The target is a HEPN domain-containing protein from Chloroflexota, and the sequence used here may be a single domain of it. The site is a largely helical surface, rich in basic side chains, with a loop along one edge.

Target sequence: MSRFIPAAERIRRAHKLILKARDLPVPAEFGKYNLTYIAEVKDLLQQARDLVKFIPYTPTATDEMKAEVKQIFEDADLANQELLH

Starting antibody Fv: VH: DVQLQESGPSLVKPSQTLSLTCSVTGDIVSVYRQSWIRKFPGNRLEYMGFVSRKGRTKYNPSLKSRISITRDTSKNQYYLDLNSVTTEDTATYYCANRGGEYWGQGTLVTVSA VL: DIVLTQSPATLSVTPGNSVSLSCRASQSKLFLIHWYQQKSHESPRLLIKYDDERSSGIPSRFSGSGSGTDFTLSINSVETEDFGMYFCQQVSLTRTTFGGGTKLEIK

This is the structural model for those sequences.
Amino acid sequence: MSRFIPAAERIRRAHKLILKARDLPVPAEFGKYNLTYIAEVKDLLQQARDLVKFIPYTPTATDEMKAEVKQIFEDADLANQELLH
Amino acid sequence: DVQLQESGPSLVKPSQTLSLTCSVTGDIVSVYRQSWIRKFPGNRLEYMGFVSRKGRTKYNPSLKSRISITRDTSKNQYYLDLNSVTTEDTATYYCANRGGEYWGQGTLVTVSA
Amino acid sequence: DIVLTQSPATLSVTPGNSVSLSCRASQSKLFLIHWYQQKSHESPRLLIKYDDERSSGIPSRFSGSGSGTDFTLSINSVETEDFGMYFCQQVSLTRTTFGGGTKLEIK
């Protein structure tokens, strides 16, 4: 990933990864307990977190950006809970 | 592979409840988000709401007091109930799943006295 | 809360030419754009998902772009089968709304 991606675009891409995790096809074999499915969901959600985790600590971070990053983490945690549990 | 089909009455009287069924084959309704959308005569689409994998619902605020989306996992079906209809609810109703990857054929419902 | 305004309402084009269809959001919030085609007497067909990803089976002449509040569906070298309605849709985890549509018709 290029380190020149603007913070606003990183936040948008993180949101995209969470939506894609929720849209992943659930396998016929074992459903949500399929180990490959679990790994793919966790990987997408972790990529979303990694895209944005340092934004709040940058000197240009606005209060809006900090709130959006907090929302990304909450959305990722909720997706993990709803998809895998 | 995945097929959705809407069914229900084509004519409903004002003030009554519009009730539609979406029958799904090739997918399991408890595994994917399931949505209802309608198209008005002027080609305007309106997203009505969804039921999530866990059974949580989210509705268009303009319909919130009148709409209910439910499902029956044993029949692999989900349902739309729209209360207190008026002629302004005349539209083609679609079910869709997986965020719009698959759509039913649509069913025209006319609300008329 | 987010209103999508599609323009123009009607776009006339000669087959073989390229066009761009506009979708403008009233706010810049966390959402993504899907694009749908709907021909007469058919159900909507998902063309572009997540701003710029073609859905399975969609020809490469269709592409999506944009960010912030301004989003575009481009059709390079329009074919006769492309005429019909085009809708943008904003999607987020909790809400989704449609734009008013653009009718693509033969010139």

Numbering runs sequentially along each chain. At the start, the light chain lies against the target helix bearing R12, H15, K16 and L19, while the heavy chain reaches the target's loop at V26 and another helix at E82. Every structure and binding outcome here is computed, and none is measured. Each trial modifies the best design so far, the parent sequence, and only predicted improvements are carried forward.

## Trial 1: CDR-H1

For the heavy-chain Y32→R variant, binding probably stays about the same. The tyrosine hydrogen-bonds to the backbone of target V26, and the arginine rests against that residue instead, so this particular bond seems dispensable.

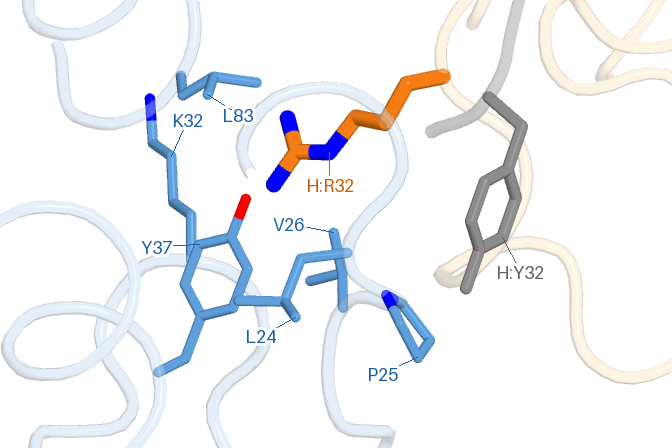
Heavy-chain Y32→R near target P25 and V26, with the old side chain gray, the new one orange and target residues blue. Only one of the repeated predictions is pictured each time, with dashes for its possible hydrogen bonds; the description keeps to bonds found in a majority of the models.

## Trial 2: CDR-H2 and CDR-L2

Together, heavy-chain R53→Y and light-chain Y50→R are predicted to leave affinity much as it is. Heavy-chain position 53 loses its hold on target R22 and L83, while light-chain position 50 exchanges a hydrogen bond to target D23 for a salt bridge. The pose shifts too, so losses and gains may cancel.

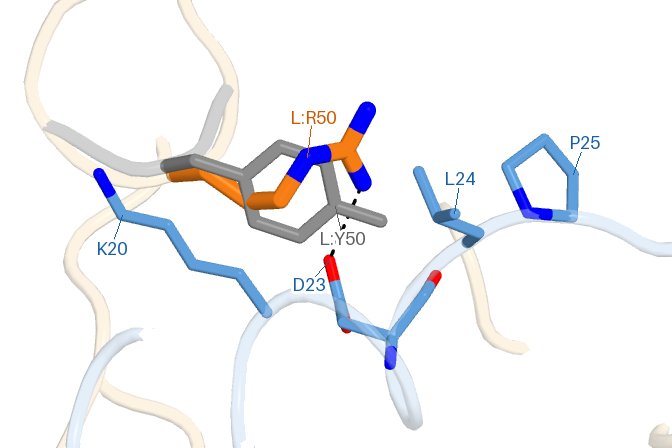
Light-chain Y50→R near target K20 and D23, with the old binder superposed on the new pose.

## Trial 3: CDR-H1

Against the parent sequence, heavy-chain Y32→K is computed to be roughly equivalent. In a shifted pose, the lysine meets target A28 and the hydrogen bond to target V26 is gone. Again, a long basic side chain appears to be an adequate replacement.

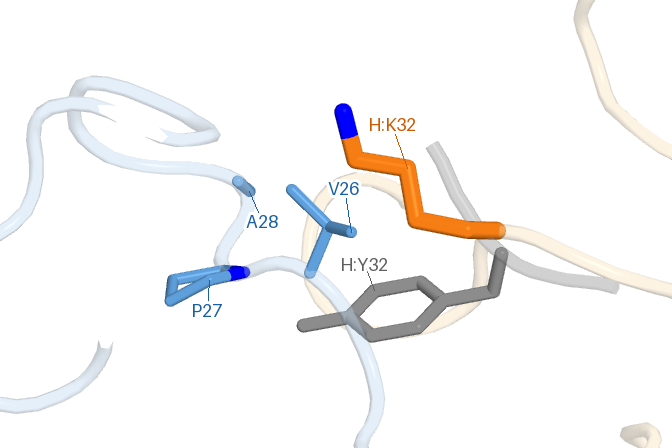
Heavy-chain Y32→K near target V26, P27 and A28, with the old binder superposed on the new pose.

## Trial 4: CDR-H2

With heavy-chain K54→A and R56→N, the binder is predicted to bind about as strongly as the parent sequence. Both the lysine's packing and the arginine's salt bridge with target E82 disappear, suggesting that they contribute little in this pose.

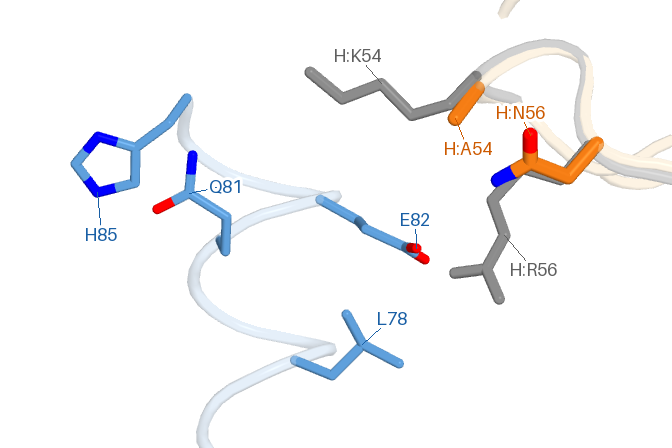
Heavy-chain K54→A and R56→N near target L78, E82 and H85.

## Trial 5: CDR-L2

For the light-chain Y50→F variant, predicted binding deteriorates. The ring still lies against target K16 and K20, and adds L19, but without the hydroxyl it cannot hydrogen-bond to target D23. Depriving that carboxylate of a polar partner is the likely cost.

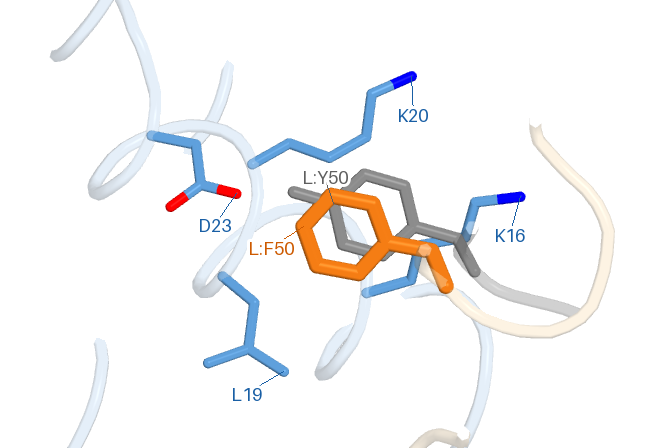
Light-chain Y50→F near target K16, L19, K20 and D23.

## Trial 6: CDR-H2

The heavy-chain R53→Q substitution boosts predicted affinity and joins the parent sequence. The arginine contacts the target's R22 backbone and L83, whereas the glutamine hydrogen-bonds to the L24 backbone and touches V26. Heavy-chain V31 also gains a backbone-to-backbone hydrogen bond with target V26. Closer engagement of the loop may explain the gain, as may removing a positive charge near target R22.

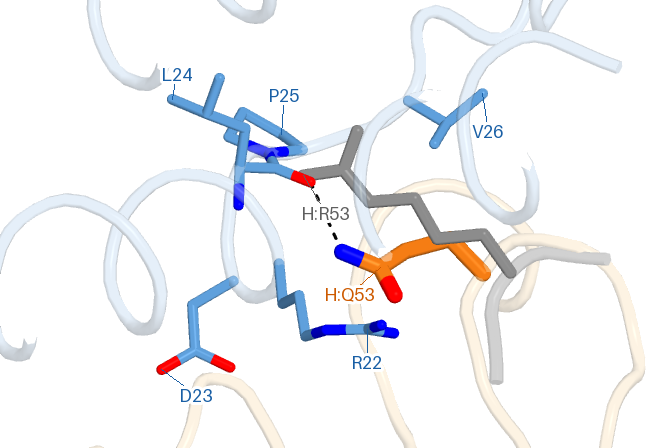
Heavy-chain R53→Q near target R22, L24 and V26, with the old binder superposed on the new pose.

## Trial 7: CDR-L1

Compared with the new parent sequence, light-chain L30→H is modelled as about equal. The histidine stays against target H15 and reaches E68 and Q71, but a hydrogen bond from its backbone to H15 is lost. This looks like an even exchange.

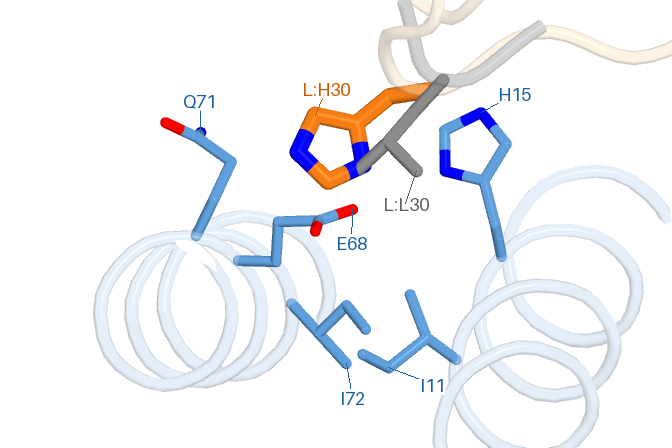
Light-chain L30→H near target H15, E68 and Q71.

## Trial 8: CDR-L2 and CDR-L3

With light-chain Y50→R and L93→A, the binder is expected to bind more weakly than the parent sequence. The arginine again pairs with target D23, and the pose shifts. The leucine spans target H15, I18, L19, R22 and D75, of which alanine reaches only D75. Lost hydrophobic packing is a plausible cause, though neither substitution is tested alone.

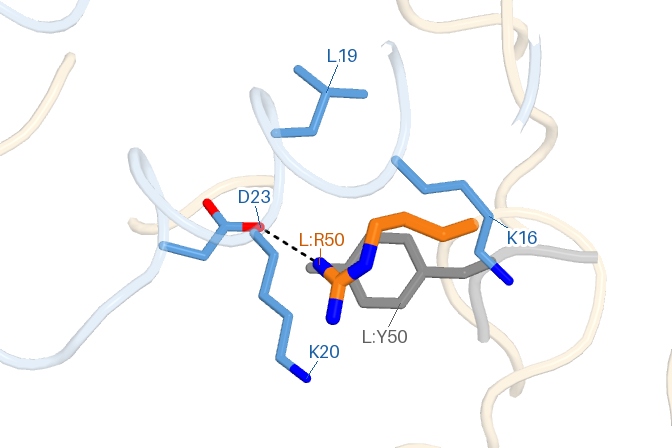
Light-chain Y50→R near target K16, K20 and D23.

## Trial 9: CDR-L1 and CDR-L2

For the variant with light-chain L32→Y and D51→W, predicted binding deteriorates sharply. In the parent sequence, the leucine nestles among target R12, H15, K16 and L19, and the aspartate forms a salt bridge with R12. The variant cannot be placed reliably, so there are no new contacts to read. Crowding and the lost charge pair are both possible causes.

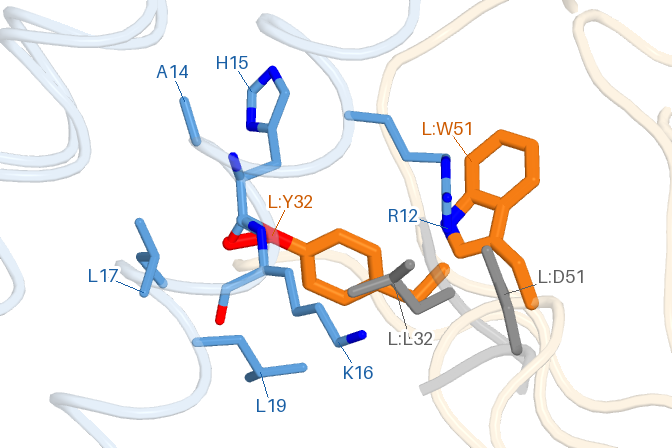
Light-chain L32→Y and D51→W near target R12, H15, K16 and L19.

## Trial 10: CDR-L3

The light-chain L93→W substitution leaves predicted affinity about the same. Of the leucine's target partners, tryptophan retains only R22, so the contacts do not explain the tolerance. Perhaps hydrophobic bulk matters more here than an exact fit.

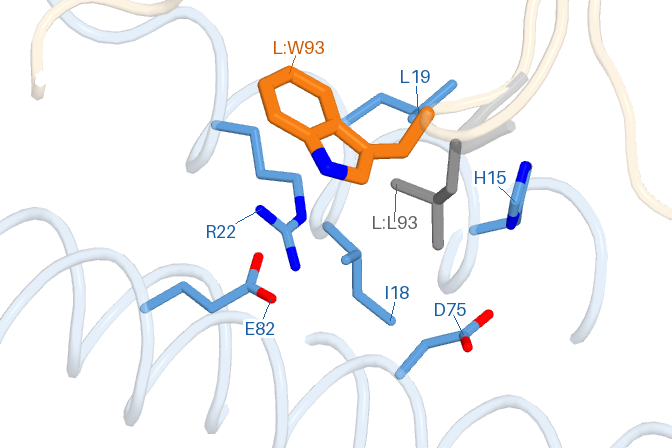
Light-chain L93→W near target H15, I18, L19, R22 and D75.

## Trial 11: CDR-H2 and CDR-L1

Against the parent sequence, heavy-chain R56→N with light-chain L32→E is computed to be worse. The new contacts look reasonable: the asparagine hydrogen-bonds to target E82, which the arginine simply leans on, and the glutamate pairs with target R12 and hydrogen-bonds to H15. Burying a carboxylate where leucine packed may cost more in desolvation than these bonds repay, but the two substitutions are not separated.

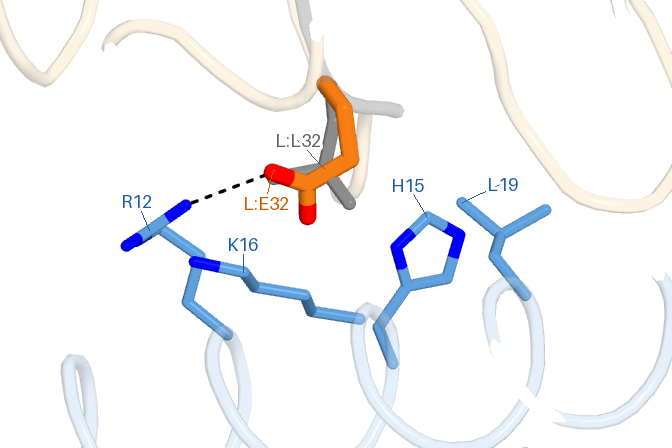
Light-chain L32→E near target R12, H15, K16 and L19.

## Trial 12: CDR-H1

With heavy-chain V31→N, the binder is predicted to bind more strongly, and it becomes the parent sequence. The valine's contact with target P25 and backbone bond to V26 give way to simple packing against V26. As the pose shifts, heavy-chain Q53 leaves the loop, heavy-chain Y32 hydrogen-bonds to the target's V26 backbone, and heavy-chain S52 bonds to target E82. The benefit may come from this wider rearrangement.

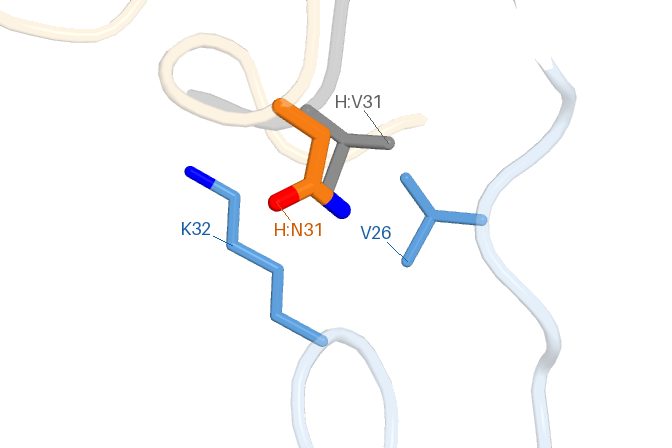
Heavy-chain V31→N near target V26 and K32, with the old binder superposed on the new pose.

## Trial 13: CDR-H2

For the heavy-chain Q53→W variant, modelled binding is essentially unchanged. The glutamine by now hydrogen-bonds to both the backbone and side chain of target R22 and touches L83. Tryptophan lies against both residues without those bonds, so its larger surface may compensate.

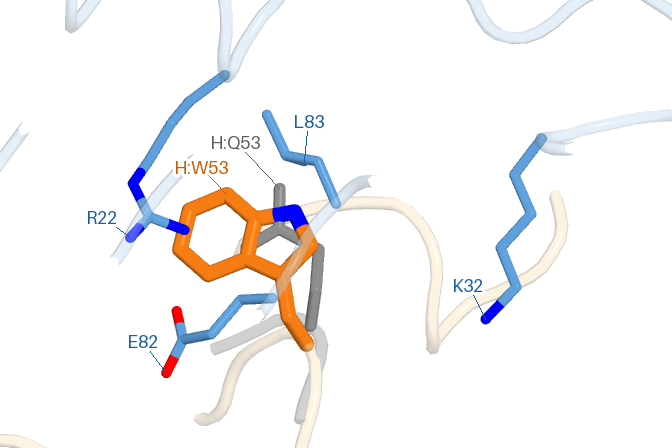
Heavy-chain Q53→W near target R22, E82 and L83.

## Trial 14: CDR-H3 and CDR-L1

Together, heavy-chain R98→Y and light-chain L32→F raise predicted affinity, and both are carried forward. The arginine only grazes target D23 and P25, and the tyrosine makes no persistent contact. The leucine in this parent sequence touches just target K16, whereas phenylalanine covers R12, H15, K16 and L19. Better filling of that patch is an attractive explanation, but removing a positive charge near a basic surface could also help.

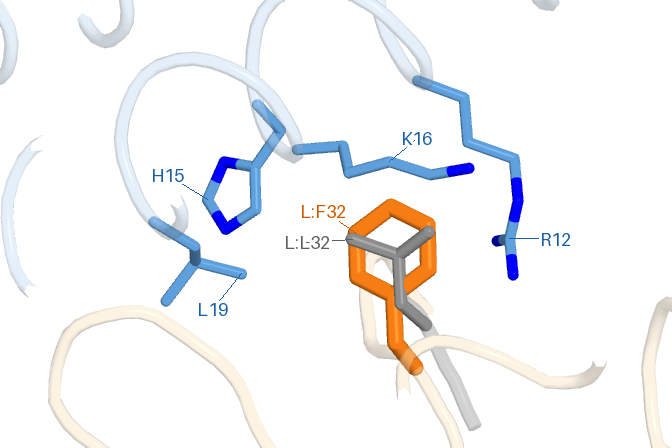
Light-chain L32→F near target R12, H15, K16 and L19.

## Trial 15: CDR-H2

Relative to the parent sequence, heavy-chain K54→N is modelled as worse. Despite sitting near target K32, the lysine lies along target E82 and H85 and hydrogen-bonds to the H85 backbone. The shorter asparagine bonds to E82 but loses H85. That reach may be what matters, which would fit the tolerance of alanine in trial 4, when the lysine had no H85 contact to lose.

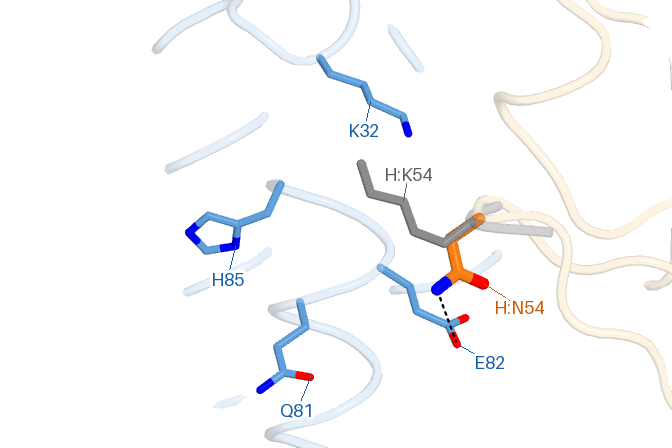
Heavy-chain K54→N near target K32, E82 and H85.

## Trial 16: CDR-H1

With heavy-chain I28→L, the binder is expected to bind about as strongly as the parent sequence. Neither side chain keeps a contact with the target, so the swap presumably leaves the interface undisturbed.

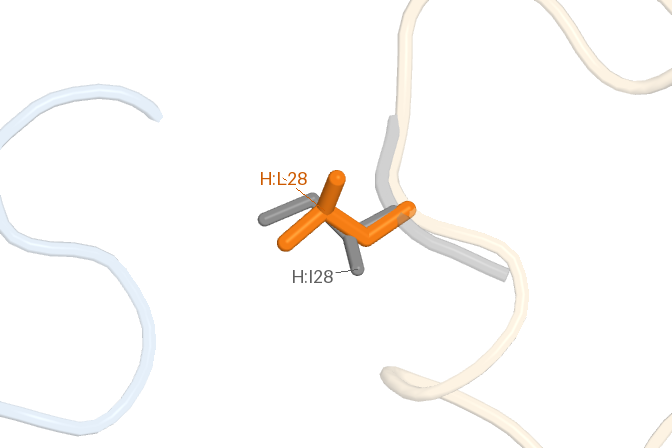
Heavy-chain I28→L, with no target residue close enough to draw.

## The resulting design

The best design carries heavy-chain V31→N, R53→Q and R98→Y with light-chain L32→F. It is predicted to bind far better than the starting design, and its interface is modelled with confidence.

Final sequence: VH: DVQLQESGPSLVKPSQTLSLTCSVTGDIVSNYRQSWIRKFPGNRLEYMGFVSQKGRTKYNPSLKSRISITRDTSKNQYYLDLNSVTTEDTATYYCANYGGEYWGQGTLVTVSA VL: DIVLTQSPATLSVTPGNSVSLSCRASQSKLFFIHWYQQKSHESPRLLIKYDDERSSGIPSRFSGSGSGTDFTLSINSVETEDFGMYFCQQVSLTRTTFGGGTKLEIK

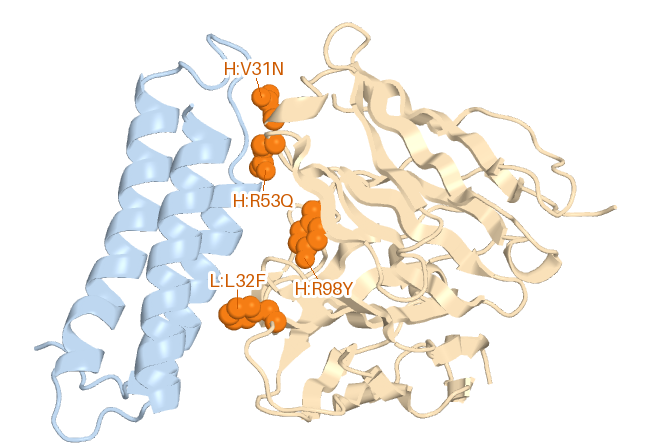
The whole final complex, with the target pale blue, the binder pale orange and side chains that differ from the start as orange spheres.

## What the target wants

On the target's basic helix, the predictions favor hydrophobic packing bordered by acidic residues. Light-chain F32 covers target R12, H15, K16 and L19, while light-chain D51 pairs with target R12 and light-chain E53 with target K16 and K20, though neither acid is tested alone. Light-chain position 93 accepts a bulky leucine or tryptophan. At light-chain position 50, tyrosine is favored over phenylalanine, although in the final model target D23 pairs with heavy-chain R33 instead.

On the heavy-chain side, the predictions favor asparagine at 31, beside target V26, and an uncharged glutamine or tryptophan at 53, against target R22 and L83. They also favor the long lysine at heavy-chain 54 once it reaches target H85. Heavy-chain Y32 and R56 contact the target too, but appear replaceable in the starting design.

The predictions argue against removing the light-chain Y50 hydroxyl or shortening heavy-chain K54 in the final pose. With less certainty, because the evidence comes from paired substitutions, they also argue against light-chain alanine at 93, glutamate at 32, and tyrosine at 32 combined with tryptophan at 51.